# Tuning a minibinder against a DUF7344 protein

The target is a DUF7344 domain-containing protein from Haloarculaceae.

Target sequence: MTGQETRTQPSLDAALTALADRKRRRVLVSLFGSGPESPSPPLHLHELHRVETEPQSFEIDMCHVHLPKLADEGYIQWDRDTGEIARGPRFDELRPLLDCLVENADELSGDVF

Starting minibinder, 83 residues: EEGEEEEWIDIEISEKMEILRILFKILKRNDNREISSDGEEFEYKRERRRENRDELRRLLIRYARRNKRIRRFLRRKLRKRRQ

Backbone model:
């Protein structure tokens, strides 16, 4: 019982770190979809960089920094061979934050995503 | 020596500041949004939103209380932004 209370605090710090970068937020929000019961088909980087002004730089940053960071924490599963990105075993820990962001995306999309 | 340690801490906190500011801004604005709609489907979603916001608010306050350096930094940055 006490271990779960302790886990909540480290989990929040890790979750905030994961969501601290705009590019990581876009990945996590895309995987979240429209909510917890929403299906999450595998995501590929091509689907994200369509709106980037410098897609090659975006892809380098994602592959070398952001996706490994998210995968190491268990928030995503990233298959380097297929390029597929999916929800990881700890993805549910992000739900309170992602719920909040997605519910307000209309008013924040320029700064958040 | 001591300035460098604070600078590194400030950089780490600064990376989290943007998402923290976004979240607290959302929590403040959502109180106003609850006034605008009615209906069974909206009632269910409105209750879920309220529960999620309450849980998130508690988590963020607890996080800030445990990290006095973060709390001090947020107060300093919010003061600058107001100016």

Every structure and binding verdict here comes from a computed prediction, and none from a measurement.

## Round 1: I19H, L23H, R33Q, L60A

What happens when the binder takes on I19H, L23H, R33Q and L60A? On its first helix, I19 rests against target L19, A20 and L101, L23 meets target L97, C100 and L101, and R33 has no lasting contact. On its second, L60 touches target L16.

Predicted affinity is far lower, so the starting design remains the incumbent, the best so far. The model cannot place the variant reliably, but polar histidines and a small alanine probably cover this greasy surface poorly.

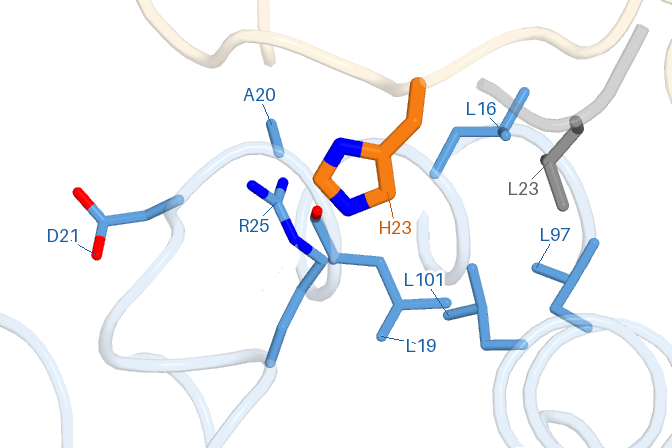
Binder L23H, overlaid on the earlier design's pose, with the old side chain gray, the new one orange and target residues including L19, L97 and L101 blue. Dashes in these pictures mark polar contacts in a single prediction; the text counts only contacts that most of the models share.

## Round 2: R49Y, L59F, Y63N

How do R49Y, L59F and Y63N fare? Binder Y63 lies against target L12, D13 and L16 and hydrogen-bonds to that aspartate. Binder R49 only grazes target E103, as binder L59 does target Q9 and L12.

This variant is predicted to bind much worse, and no dependable pose emerges. Losing the broad aromatic ring is a plausible cause, though that mutation is not tested alone.

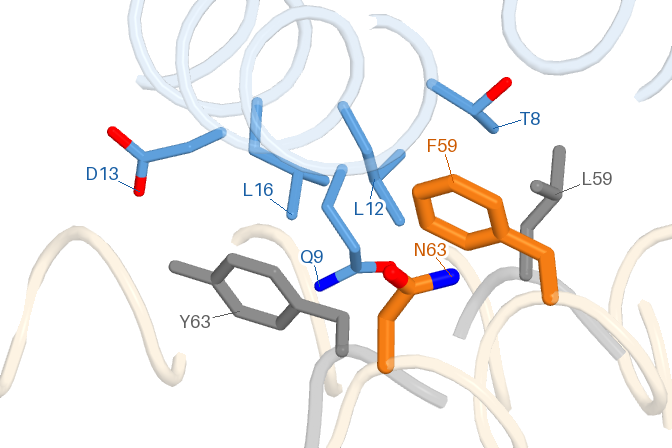
Binder Y63N and L59F, overlaid on the earlier pose beside target Q9, L12, D13 and L16.

## Round 3: K16Y, I22V, L59Q, R66E

What about K16Y, I22V, L59Q and R66E? Binder K16 forms a salt bridge with target D13 and touches target T17, while binder I22 meets target L108 and V112. The binder's L59 is peripheral, and its R66 has no regular partner.

The set is predicted to destabilize the complex. Its new contacts are uncertain, but tyrosine cannot replace lysine's charge, and valine may fall short of the surface that isoleucine reaches.

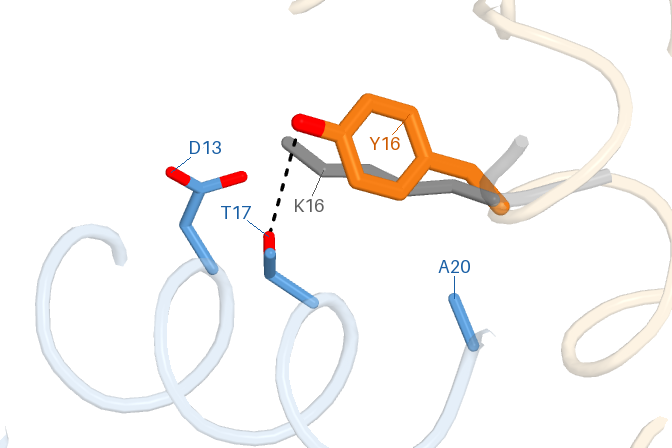
Binder K16Y with target D13, T17 and A20.

## Round 4: E15W, I26V, L56R

Where do E15W, I26V and L56R lead? Binder E15 brushes target A20, binder I26 nestles among target C100, L101, N104 and L108, and binder L56 leans on target L97 and C100.

By the model, the variant is far less likely to bind, and its placement is unresolved. A charged arginine facing nonpolar residues could be responsible, as could the bulky tryptophan or the shorter valine.

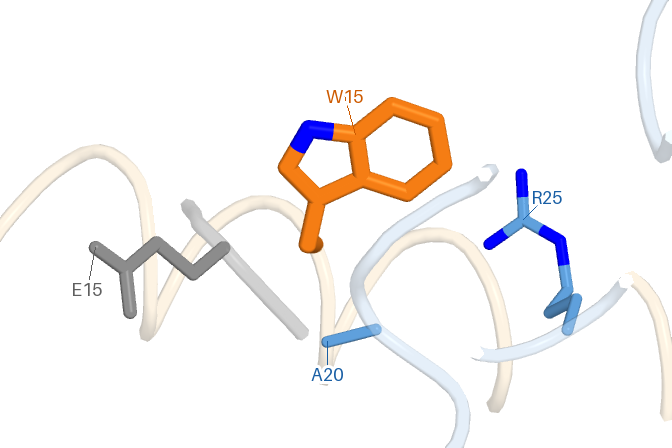
Binder E15W, superimposed on the earlier pose near target A20 and R25.

## Round 5: E15Q, I19D, L56T, R66I

What do E15Q, I19D, L56T and R66I change? Binder I19 covers target L19, A20 and L101, and binder L56 covers target L97 and C100. The other two sites make little contact.

Predicted affinity falls sharply. There is no trustworthy pose, but burying aspartate's charge is generally costly, and threonine offers less nonpolar surface than leucine, so both are suspects.

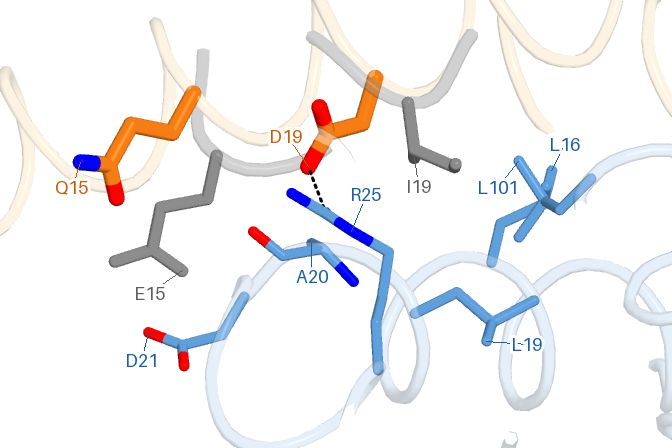
Binder I19D and E15Q with target L19, A20, D21 and L101.

## Round 6: K25R, I26L, L59D, R66E

How does the binder respond to K25R, I26L, L59D and R66E? Only its I26 is firmly engaged, with target C100, L101, N104 and L108. Its L59 skims target Q9 and L12, while its K25 and R66 lack steady partners.

The variant is predicted to bind better and becomes the incumbent, carrying all four mutations forward. Binder L26 keeps the same neighbors, and binder R25, D59 and E66 lightly touch target L108, L12 and Q9, respectively. Binder L56 loses target C100. Leucine may fit its site better, but the contacts do not clearly explain the gain.

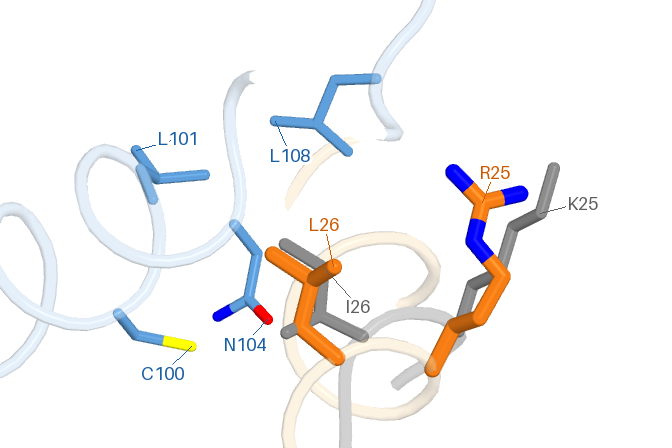
Binder I26L and K25R with target C100, L101, N104 and L108.

## Round 7: L20A, R29T, L60R, Y63F

What follows from L20A, R29T, L60R and Y63F? Binder L20, L60 and Y63 gather around target L16. The latter two also reach target L12, and the tyrosine hydrogen-bonds to target D13. Binder R29 forms a salt bridge with target E107.

These mutations are predicted to destabilize the complex severely, leaving no reliable arrangement. The damage may be cumulative: they remove a bridging charge and a hydroxyl, shrink one leucine and swap another for a charged residue.

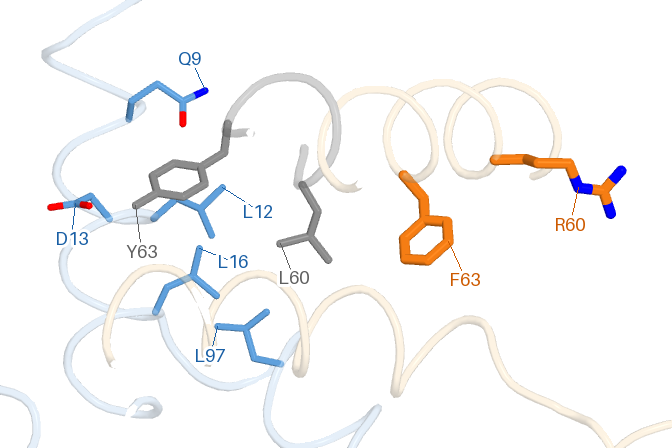
Binder Y63F and L60R, laid over the earlier pose with target L12, D13, L16 and L97.

## Round 8: E15K, K16N, I22T, R33F

Do E15K, K16N, I22T and R33F help or hurt? Binder E15 touches target A20, near the like charge of target D21. Binder K16 pairs with target D13 and hydrogen-bonds to target T17. Binder I22 meets target V112, and binder R33 grazes target E103 and N104.

Predicted affinity is much lower, and the pose is uncertain. As in round 3, the binder gives up both K16 and I22, so their effects cannot be separated, though the missing salt bridge is a reasonable suspect.

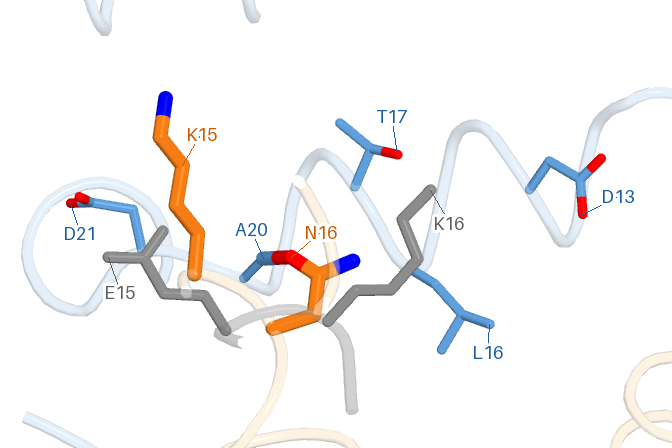
Binder K16N and E15K with target D13, T17, A20 and D21.

## Round 9: L23V, K45D, D59R, Y63W

What comes of L23V, K45D, D59R and Y63W? Binder L23 sits against target C100 and L101, and binder Y63 against target L12, D13 and L16. Binder D59 just reaches target L12, while binder K45 has no stable contact.

The variant is predicted to bind far worse. Binder W63 preserves the tyrosine's contacts and hydrogen bond, and binder R59 brushes target S11, L12 and P96. Binder V23, however, trades its partners for target L97. Binder I19 switches from target L19 to target R25, and binder L20 and I22 lose target L16 and V112, respectively. The smaller valine may unsettle the seating of the first helix.

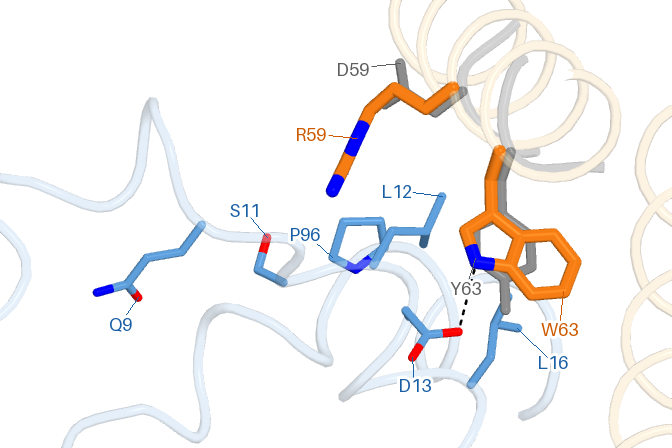
Binder Y63W and D59R with target S11, L12, D13, L16 and P96.

## Round 10: E15F, L20I, L27R, E66Q

How do E15F, L20I, L27R and E66Q compare with the incumbent? Binder E15, L20 and L27 rest on target A20, L16 and C100, respectively, and binder E66 skims target Q9.

Binding becomes much less likely, by the model, which settles on no clear pose. One possible reason is that arginine brings a charge to the nonpolar surface around target C100.

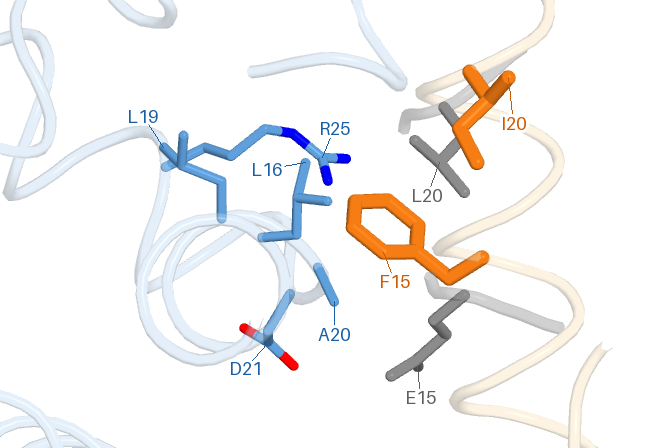
Binder E15F and L20I, overlaid on the earlier pose near target L16, L19, A20 and R25.

## Round 11: E15I, L26Y, R29H, R62N

What is the effect of E15I, L26Y, R29H and R62N? Binder L26 sits among target C100, L101, N104 and L108, and binder R29 pairs with target E107. Binder E15 meets target A20, while binder R62 grazes target Q9.

A large drop in predicted affinity follows. The geometry is unresolved, but tyrosine may crowd the leucine's site, and a shorter, mostly neutral histidine is unlikely to sustain the salt bridge.

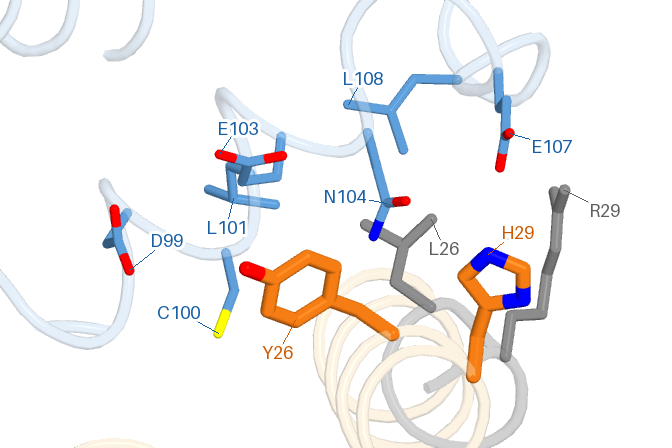
Binder L26Y and R29H with target C100, N104, E107 and L108.

## Round 12: L20R, R29A, D59V, R62S

Which way do L20R, R29A, D59V and R62S move the design? Binder L20 contacts target L16, and binder R29 bridges to target E107. Binder D59 and R62 only brush target L12 and Q9, respectively.

It is predicted to bind much worse and cannot be positioned with confidence. Placing a charge beside a target leucine while deleting a salt bridge could account for that.

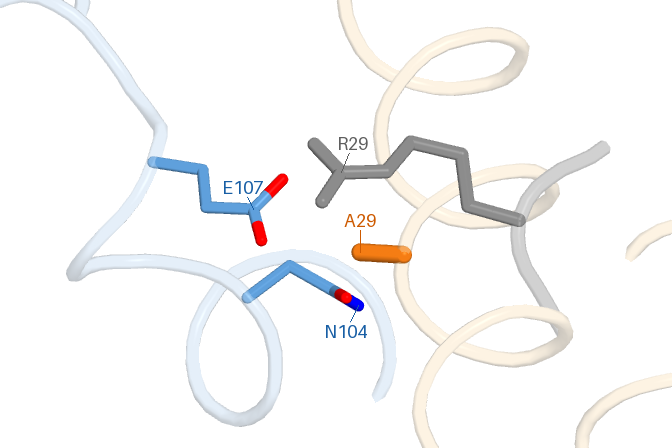
Binder R29A, superimposed on the earlier pose beside target N104 and E107.

## Round 13: E15A, N30M, R62K

What do E15A, N30M and R62K bring? Binder E15 lies on target A20, close to the negative target D21. Binder N30 has no consistent contact, and binder R62 just reaches target Q9.

Predicted affinity is higher, and all three mutations join the incumbent. Binder A15 still touches target A20, binder M30 gains a contact with target C100, and binder K62 stays marginal. Relief of charge repulsion and added nonpolar contact may both contribute, although earlier sets that remove binder E15 bring no gain.

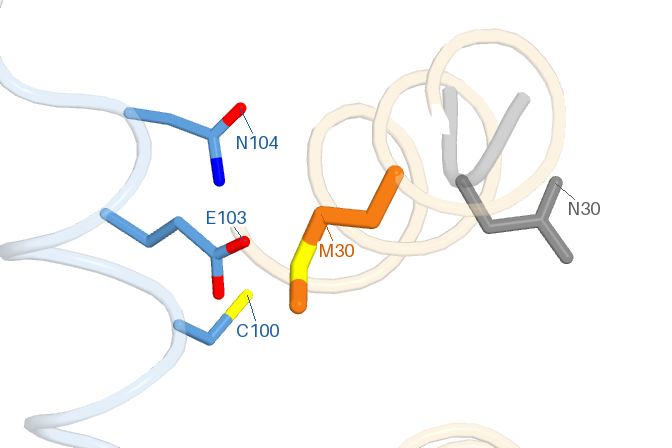
Binder N30M with target C100, E103 and N104.

## Round 14: L27I, R29A, R33M

How do L27I, R29A and R33M play out? Binder L27 leans on target C100, and binder R29 pairs with target E107. Binder R33 now forms a salt bridge with target E103 and a hydrogen bond with target N104.

The trio is predicted to destabilize the complex. Binder I27 and M33 merely graze target C100 and N104, respectively, binder A29 has no steady partner, and binder L60 loses target L12. Giving up both salt bridges probably contributes.

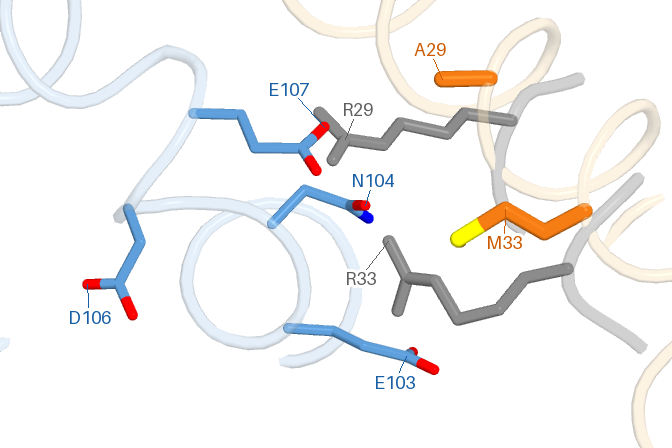
Binder R33M and R29A with target E103, N104 and E107.

## Round 15: L27A, R50I, Y63W

What happens with L27A, R50I and Y63W? Binder L27 touches target C100, binder R50 has no lasting contact, and binder Y63 spans target L12, D13 and L16.

The model rates this variant far less likely to bind and offers no reliable pose. Since tryptophan preserves the tyrosine's contacts in round 9, trimming binder L27 is the more tempting explanation, though it is unproven.

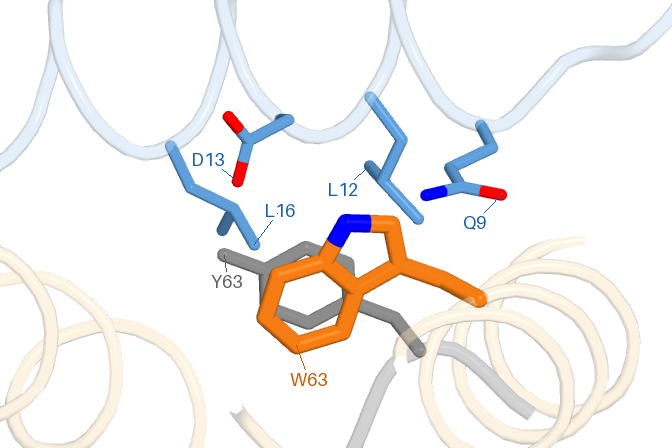
Binder Y63W with target Q9, L12, D13 and L16.

## Round 16: I19M, I61E, Y63W, N67T

Where do I19M, I61E, Y63W and N67T take the incumbent? Binder I19 now rests only on target L19, and binder Y63 still spans target L12, D13 and L16. Binder N67 brushes target D13, while binder I61 has no regular partner.

The variant is predicted to bind better, and all four mutations are kept. Binder M19 reaches target L19, R25 and L101, binder W63 retains the tyrosine's contacts and hydrogen bond, and binder E61 and T67 make no steady contact. Binder L23 gains target L97, while binder A15 and L20 lose target A20 and L16, respectively. Methionine's flexible reach may help. Y63W also appears in two losing sets, so its own effect is unclear.

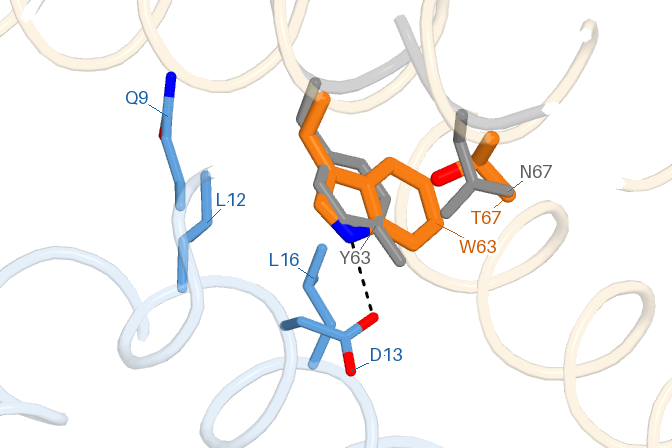
Binder Y63W and N67T with target Q9, L12, D13 and L16.

## What this target wants

The best design is the one from round 16, with predicted affinity far higher than the start's and a confidently modelled interface. It carries E15A, I19M, K25R, I26L, N30M, L59D, I61E, R62K, Y63W, R66E and N67T.

Final sequence: EEGEEEEWIDIEISAKMEMLRILFRLLKRMDNREISSDGEEFEYKRERRRENRDELRRDLEKWARETKRIRRFLRRKLRKRRQ

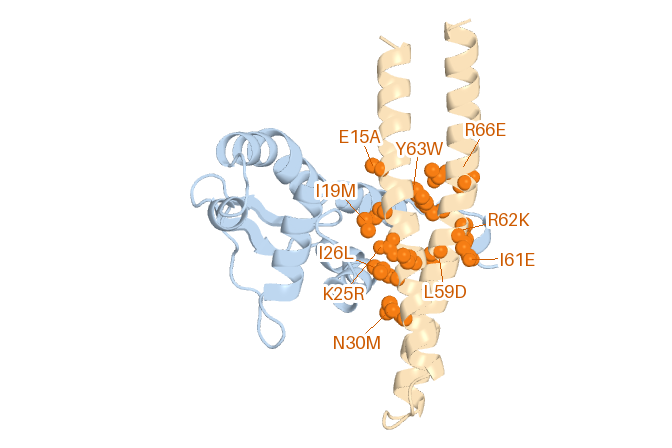
The whole final complex, with the target pale blue, the binder pale orange and side chains that differ from the start as orange spheres.

Because mutations always come in groups, each position's preference is an inference. The predictions favor a nonpolar stripe on the binder's first helix: M19, L23, L26, L27 and M30, together covering target L19, L97, C100, L101 and L108. On the second helix, binder L56 covers target P96 and L97, and binder L60 covers target L12 and L16.

Around that core, they favor positive side chains facing the target's acids, with binder K16, R29 and R33 paired to target D13, E107 and E103, respectively. Binder position 63 appears to suit an aromatic that can donate a hydrogen bond to target D13, either tyrosine or tryptophan. At the edge, binder D59 and K62 meet target Q9.

The predictions disfavor sets that put charged or polar residues into the core, shrink its leucines or strip away salt bridges. A bulky ring at binder position 26 and a negative charge near target D21 may also be worth avoiding.